# Side-chain replacements in a minibinder for an archaeal nucleotide pyrophosphohydrolase

The target was a nucleotide pyrophosphohydrolase from Archaea.

Target sequence: MKKISADYERVLEENLKNELIWLEEEFDLLFKSKKDELTDEDIKLGNQILNNIIDNLNLINDEDLLTSLALSLERIENSYPEFF

Starting minibinder: DRRRENRLRRKLRNLLRDNVLLMLQLLASFFAIAINKRKLSKAIAAGSSGEIIDFYASSVEYYKAEAASLKAQIVTTRAQMAETKAQIAAVEAA

In silico complex, binder last:
Amino acid sequence: MKKISADYERVLEENLKNELIWLEEEFDLLFKSKKDELTDEDIKLGNQILNNIIDNLNLINDEDLLTSLALSLERIENSYPEFF
Amino acid sequence: DRRRENRLRRKLRNLLRDNVLLMLQLLASFFAIAINKRKLSKAIAAGSSGEIIDFYASSVEYYKAEAASLKAQIVTTRAQMAETKAQIAAVEAA
Repeated sequence: MKKISADYERVLEENLKNELIWLEEEFDLLFKSKKDELTDEDIKLGNQILNNIIDNLNLINDEDLLTSLALSLERIENSYPEFF
Repeated sequence: DRRRENRLRRKLRNLLRDNVLLMLQLLASFFAIAINKRKLSKAIAAGSSGEIIDFYASSVEYYKAEAASLKAQIVTTRAQMAETKAQIAAVEAA
């Protein structure tokens, strides 16, 4: 059971890292590639990614993972200061 | 003492989680602003009723206010993180 819990946490970490990559791609699309307003599909995908991360955030107790998530979000913040 | 350090590290972990959550909620507010601005533009172009136009315009303003509140909370949370890190460093140095 302890080994299953550790495996679950590793899968969760990989999924959240992938979600952050997709979130950054959404923001690149919004601010670097697209010069016009977001499509409905872009907005829907961005919201799905955000909700998936939020839903899983309370399951994370590892300080290193929480720090890594914050650093990824700070990269987005530094690339798009008009947001923050 | 070790119990004080453990309480400080739990506090820092919760603040780290709060910071991530607030940043995600701020990004969600931005998407809500973009959605309602798009719907507002479409409603104006379509000649929709004043009630529909006012709804989308009010929604834009609501989420702008939410974003401003979230930005303030992020500043506060990051200050608390820095303070907690300093407290842990002081305990470890003693």

All structures and binding outcomes here are computed predictions, and none was measured in an experiment.

## Trial 1: L21→F and F31→A

With L21→F and F31→A in its first helix, the binder ranked about level with the starting design, which remained the template for further trials. F21 kept the target's I54 but lost L57. The binder's F31 had packed against target residues F27, I43, G46, N47 and L50, whereas alanine only grazed the surface. New contacts from the binder's L27, A34 and R38 may have offset the missing ring.

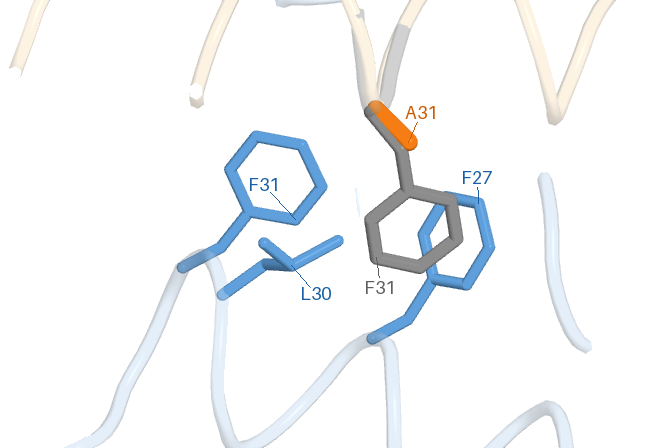
F31→A near the target's F27, L30 and F31, with the old binder laid onto the new pose (old side chain gray, new one orange, target residues blue). Throughout, dashed lines are the polar contacts of just the one model drawn; the text counts only contacts that most of the models share.

## Trial 2: K71→W

The replacement K71→W, in the second helix, was predicted to diminish binding. Lysine had rested against the target's F84, and tryptophan touched both F84 and E77. However, the binder's M23 and L27 lost F84, suggesting that the bulky ring disturbed the packing around the target's last residue.

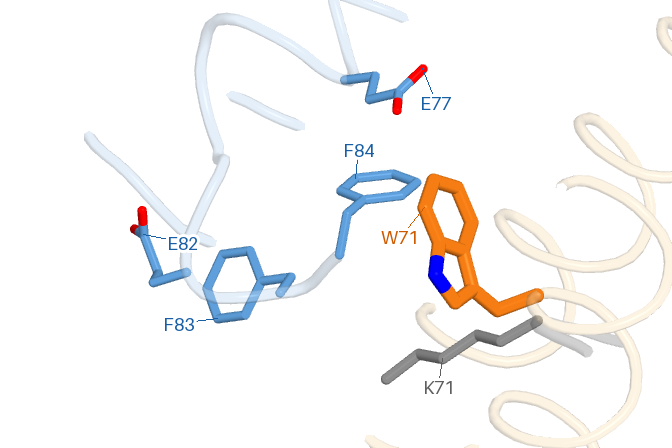
K71→W beside the target's E77, E82, F83 and F84.

## Trial 3: R13→E and L24→E

Combining R13→E and L24→E gave a design that ranked far lower. R13 had lain against the target's N61 and E63, and L24 among its L50, I53, I54 and L73. The variant could not be placed reliably, so its contacts were unknown. Plausibly, one glutamate was repelled by E63 and the other was costly to bury among hydrophobic side chains.

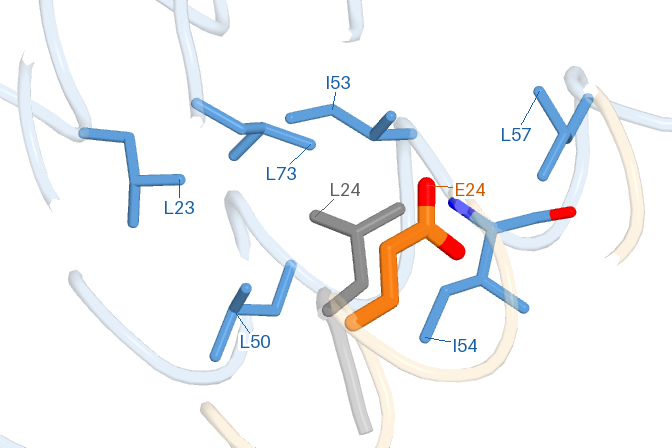
L24→E, with the variant laid onto the earlier pose, among the target's L23, L50, I53, I54, L57 and L73.

## Trial 4: V20→I and K42→L

The modelled interface improved with V20→I and K42→L, and this design became the template. Isoleucine, one carbon larger than valine, kept the target's L57, L69, A70 and L73 and added L66. K42 had only brushed the target's D40, and leucine made no lasting contact. Fuller packing at position 20 is a plausible cause, although the two replacements were not separated.

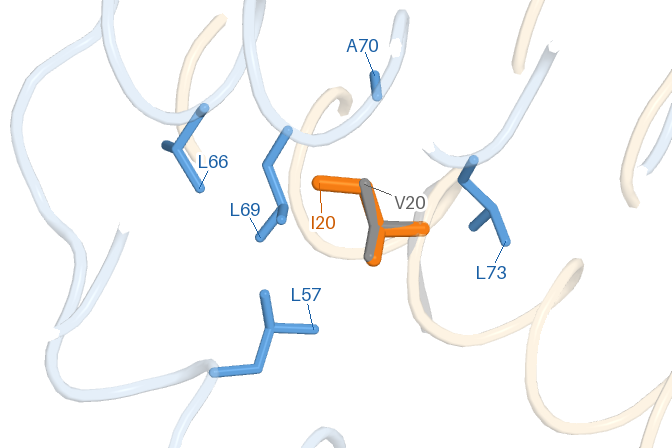
V20→I against the target's L57, L66, L69, A70 and L73.

## Trial 5: R17→T and R78→N

A variant carrying R17→T and R78→N was expected to be a weaker binder. R17 had hydrogen-bonded to the target's N61 and the backbone of I60, both in a loop, while threonine merely skimmed L57 and L66. On the second helix, asparagine gave up R78's salt bridge to the target's E77. Either loss could have mattered.

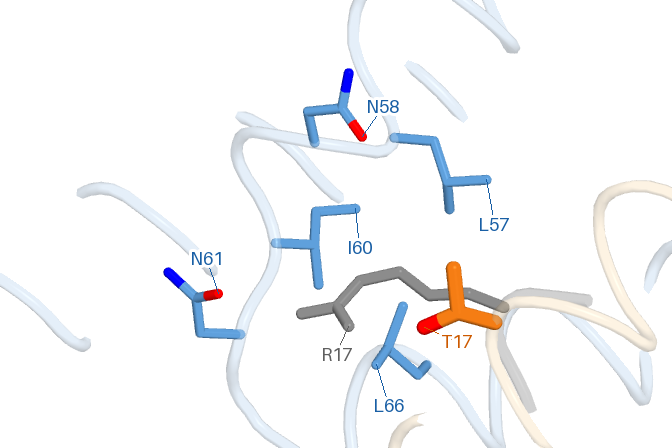
R17→T near the target's L57, I60, N61 and L66.

## Trial 6: R17→V and M23→K

With R17→V and M23→K, the design was predicted to bind far worse. Valine sat against the target's L57 and L66, but its side chain could not hydrogen-bond to the loop. K23 retained methionine's contacts with the target's L73 and F84, lost E74 and formed a salt bridge with E77. That bridge apparently could not repay the missing hydrogen bonds or the cost of placing a charge beside hydrophobic residues.

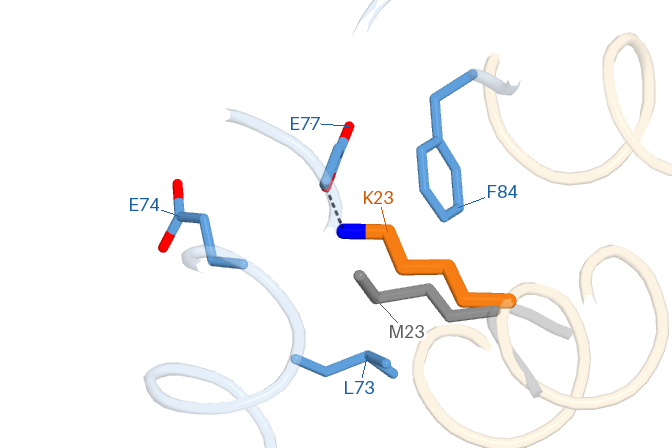
M23→K beside the target's L73, E74, E77 and F84.

## Trial 7: R17→I and I35→M

The pair R17→I and I35→M made the modelled interface deteriorate sharply. Isoleucine at 17 touched the target's L57 and L66 without bonding to the loop, and the binder's R9 lost its salt bridge to the target's E63. M35 met the target's I43 just as I35 had, which makes position 17 the likelier cause.

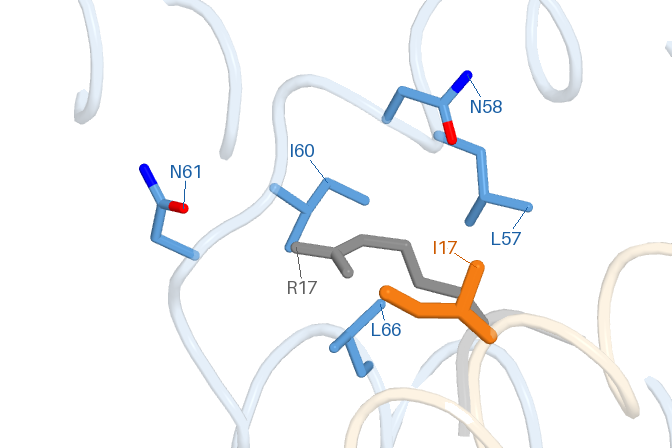
R17→I facing the target's L57, I60, N61 and L66.

## Trial 8: R9→L and R78→M

Together, R9→L and R78→M were predicted to diminish binding greatly. The arginines had formed salt bridges with the target's E63 and E77, respectively. Leucine hardly reached E63, and methionine found no stable partner. Hydrophobic side chains cannot complement these acidic residues, so the lost charge pairs probably contributed.

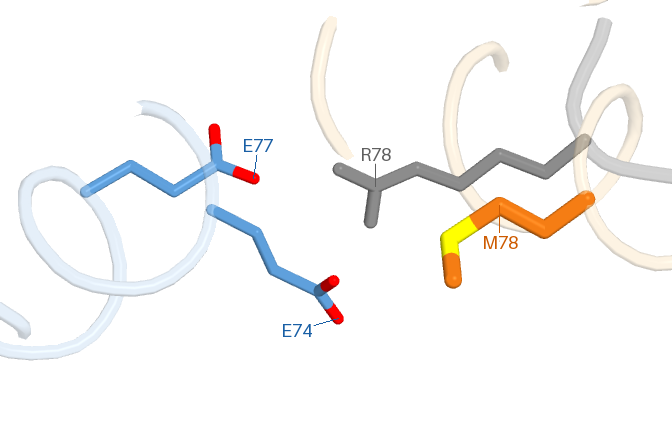
R78→M near the target's E74 and E77.

## Trial 9: I20→V and F30→H

Making I20→V and F30→H left the ranking essentially unchanged, and the template stayed. Valine held the target's L57 and A70 but let go of L66, L69 and L73. Histidine lost phenylalanine's contacts with the target's F27 and F31, yet stayed against F83 and hydrogen-bonded to its backbone. That bond may have balanced the thinner packing.

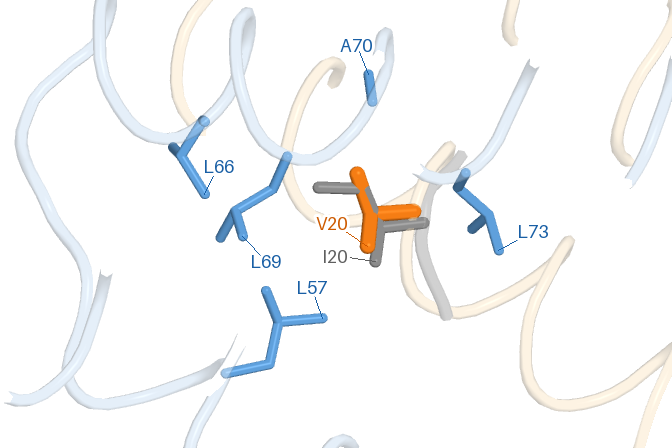
I20→V among the target's L57, L66, L69, A70 and L73.

## Trial 10: A67→K

On its own, A67→K was predicted to boost binding, and it joined the template. Alanine at this second-helix position had made no consistent contact. Lysine reached the target's F84, lying against it and hydrogen-bonding to its backbone, a role suited to a long carbon chain with a charged tip. The binder's F30, F31 and A34 also gained contact with the target's L38.

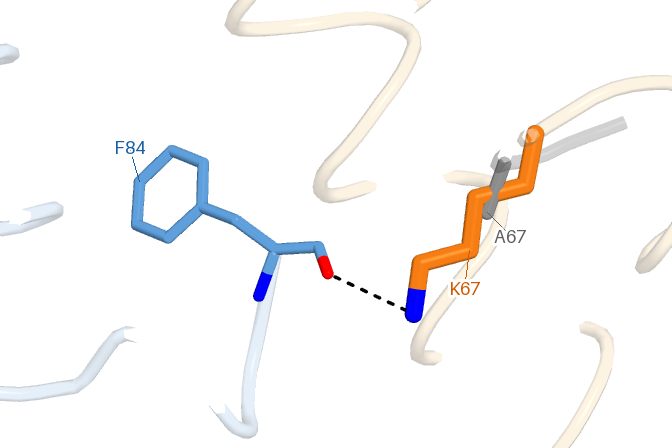
A67→K beside the target's F84.

## Trial 11: I20→L

The I20→L variant ranked far below the template. Leucine kept the target's L57, L66, L69 and A70 but lost L73, and the binder's K67 lost its hydrogen bond to the target's F84. The two isomers branch at different carbons, so shape may have mattered. The contacts do not fully explain the size of the drop, since valine had also lost L73 in trial 9.

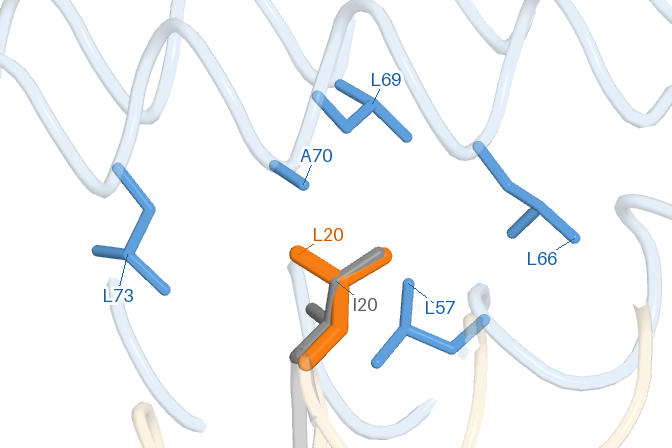
I20→L against the target's L57, L66, L69, A70 and L73.

## Trial 12: R17→K

After R17→K, the design was predicted to bind about as well as before, and the template kept arginine. Lysine no longer touched the target's L57, but it preserved the L66 contact and the hydrogen bonds to N61 and the I60 backbone. Set beside the threonine, valine and isoleucine variants, this suggested that the loop favored a long, positively charged hydrogen-bond donor.

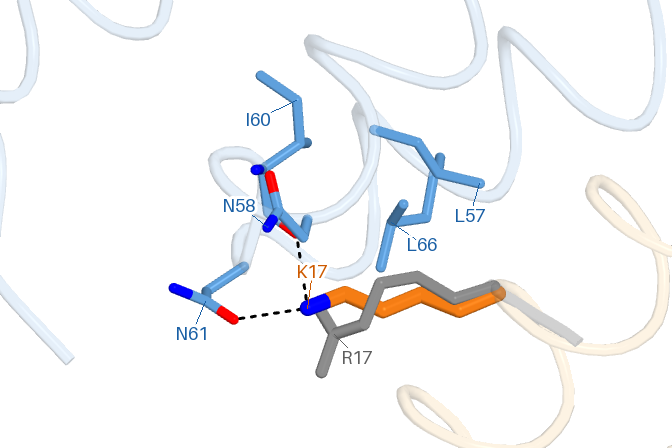
R17→K alongside the target's L57, I60, N61 and L66.

## Trial 13: L24→H and F31→H

The design with L24→H and F31→H was expected to be a much weaker binder. H24 hydrogen-bonded to the target's N51 but lost I53 and L73. H31 bonded to the target's N47 and kept I43, while losing F27, L38, G46 and L50. The new polar bonds seem to have been a poor exchange for so much hydrophobic packing.

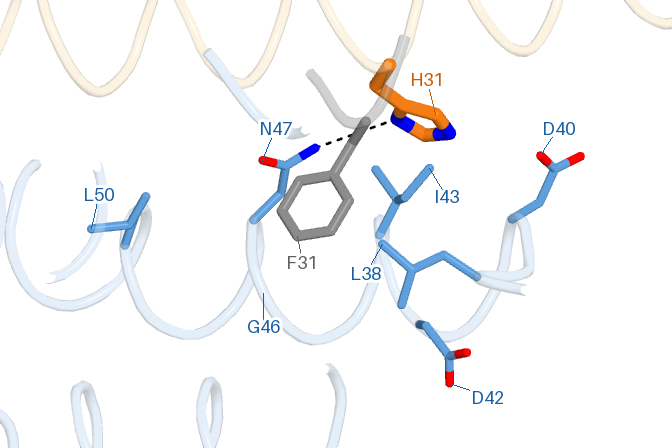
F31→H near the target's L38, I43, G46, N47 and L50.

## Trial 14: R13→G and N19→M

Under R13→G and N19→M, the modelled interface deteriorated markedly. R13 had hydrogen-bonded to the target's N61 backbone and leaned on N61, E63 and L66, whereas glycine scarcely met L66. Position 19 stayed at the margin, near the target's E74. Removing the arginine was probably the larger cost, and glycine also tends to destabilize helices.

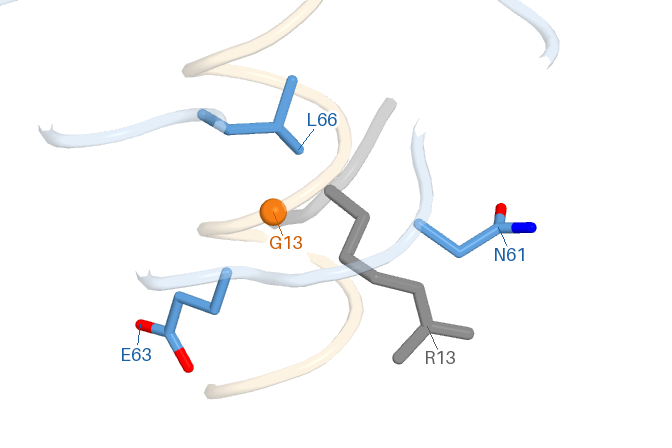
R13→G near the target's N61, E63 and L66.

## Trial 15: K67→I

With K67→I, the binder ranked lower. Lysine's packing and backbone hydrogen bond at the target's F84 disappeared, leaving isoleucine in faint contact with F83. The contacts with the target's L38 that had arrived in trial 10 vanished too. Both alanine and isoleucine thus fell short of lysine, likely for lack of its reach and polar tip.

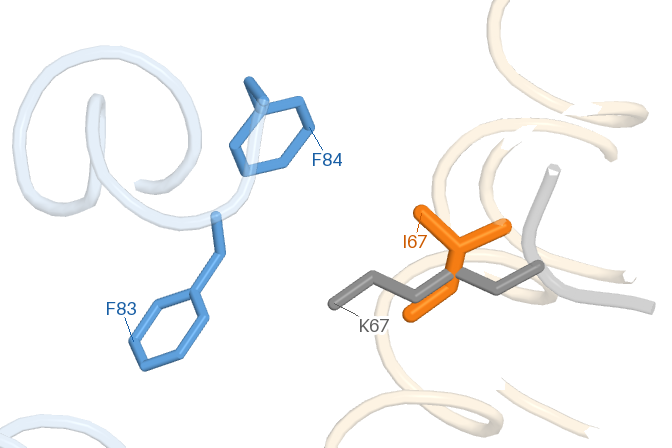
K67→I beside the target's F83 and F84.

## Trial 16: A28→I

The replacement A28→I made little difference to predicted binding and was not carried forward. Alanine had only just reached the target's L50, and isoleucine packed against it. Meanwhile the binder's L24 lost its own contact with L50, so the larger side chain may simply have taken over a neighbor's job.

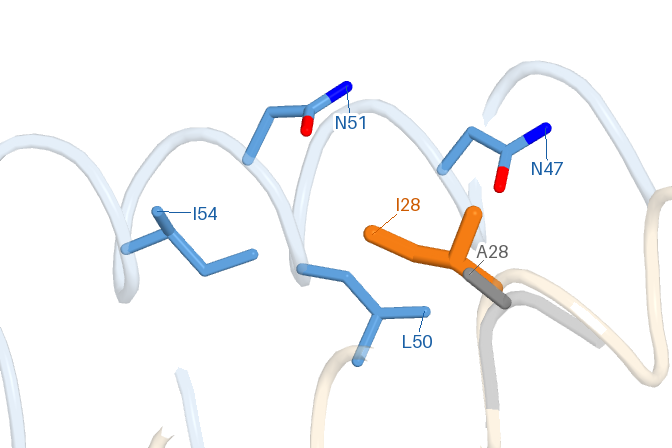
A28→I facing the target's N47, L50, N51 and I54.

## Trial 17: L27→I and F30→K

The modelled interface held steady with L27→I and F30→K, so the template was unchanged. I27 kept the target's F27, L50 and F84 while losing F83. K30 gave up the target's L38 but stayed against F83 and hydrogen-bonded to the backbone of E82. As with histidine at position 30, a backbone bond may have compensated for reduced packing.

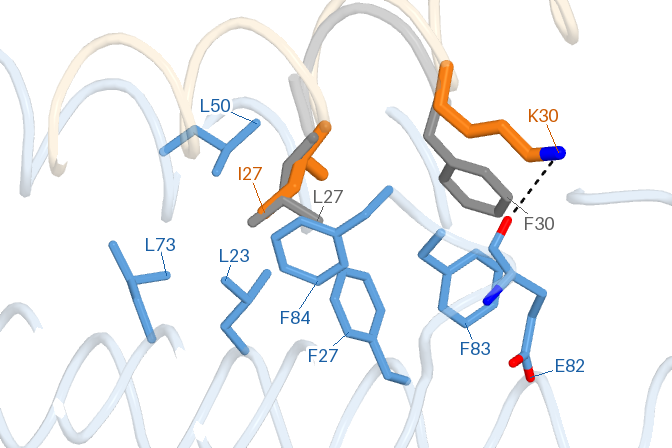
L27→I and F30→K near the target's F27, L50, E82, F83 and F84.

## Trial 18: A28→Q and I35→D

A design with A28→Q and I35→D was predicted to bind better and became the template. Glutamine packed against the target's L50, as isoleucine had in trial 16, and added a hydrogen bond to N51. D35 kept the contact with the target's I43 but brought a negative charge close to D40. The N51 bond may have outweighed that repulsion, though neither replacement was tested alone.

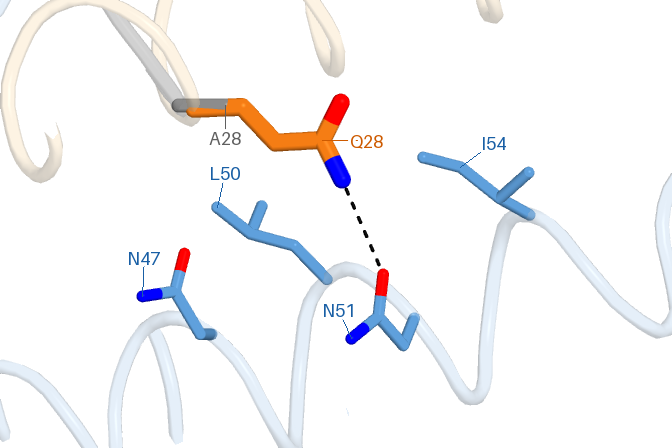
A28→Q beside the target's N47, L50, N51 and I54.

## Trial 19: F30→V and S41→K

The combination of F30→V and S41→K ranked lower than the template. Valine kept the target's F83 and exchanged L38 for F27, while the binder's F31 and A34 lost L38 as well. S41 had hydrogen-bonded to the target's E37, but lysine found no steady partner despite its complementary charge. A looser hold on the loop containing E37 and L38 could explain the decline.

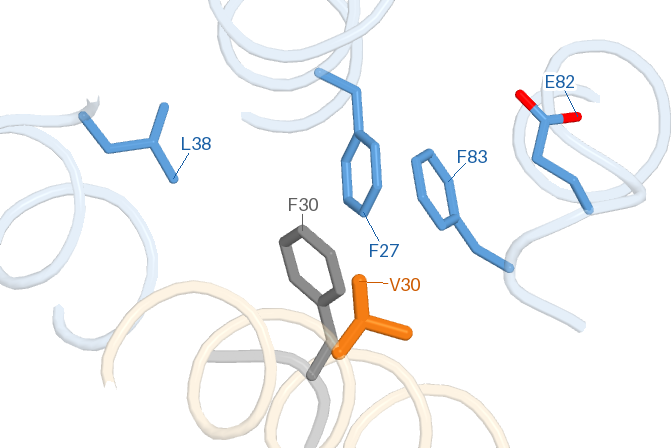
F30→V among the target's F27, L38, E82 and F83.

## The final design

The best design came from trial 18 and ranked far higher than the start. It carried V20→I, A28→Q, I35→D, K42→L and A67→K, and its interface was predicted with confidence.

Final sequence: DRRRENRLRRKLRNLLRDNILLMLQLLQSFFAIADNKRKLSLAIAAGSSGEIIDFYASSVEYYKAEKASLKAQIVTTRAQMAETKAQIAAVEAA

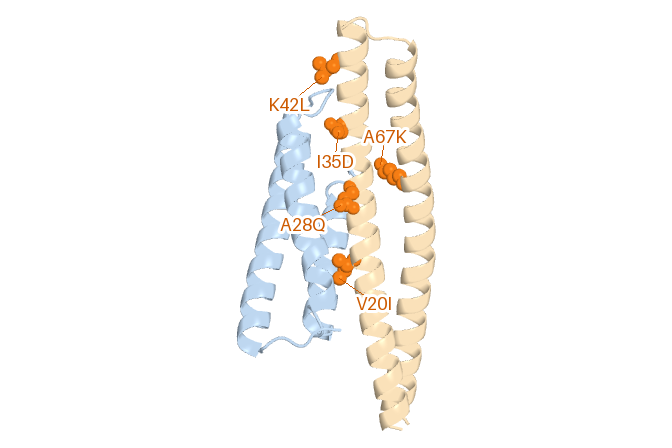
The whole final complex, with the target pale blue, the binder pale orange and the side chains that differ from the start as orange spheres.

## What this target wants from a binder

The predictions favored a hydrophobic stripe along the binder's first helix, formed by I20, M23, L24, L27 and F31, against target residues including F27, L50, I54, L57 and L73. Position 20 suited a β-branched side chain, with isoleucine far ahead of leucine. Variants with charged or polar residues at 23 or 24 ranked far lower, although each carried a second replacement. Alanine at 31 and histidine or lysine at 30 were tolerated in the pairs tried.

Around that stripe, the models favored long, positively charged side chains: R9 and R13 near the target's E63, arginine or lysine at 17 for the target's I60 and N61, K67 for the target's F84, and R78 for its E74 and E77. The best design also placed Q28 and S41 where they could hydrogen-bond to the target's N51 and E37.

The predictions argued against exchanging those basic residues for short or hydrophobic ones, putting tryptophan at 71, or giving up central packing to gain hydrogen bonds. Polar contacts looked most useful where they added to the packing already present.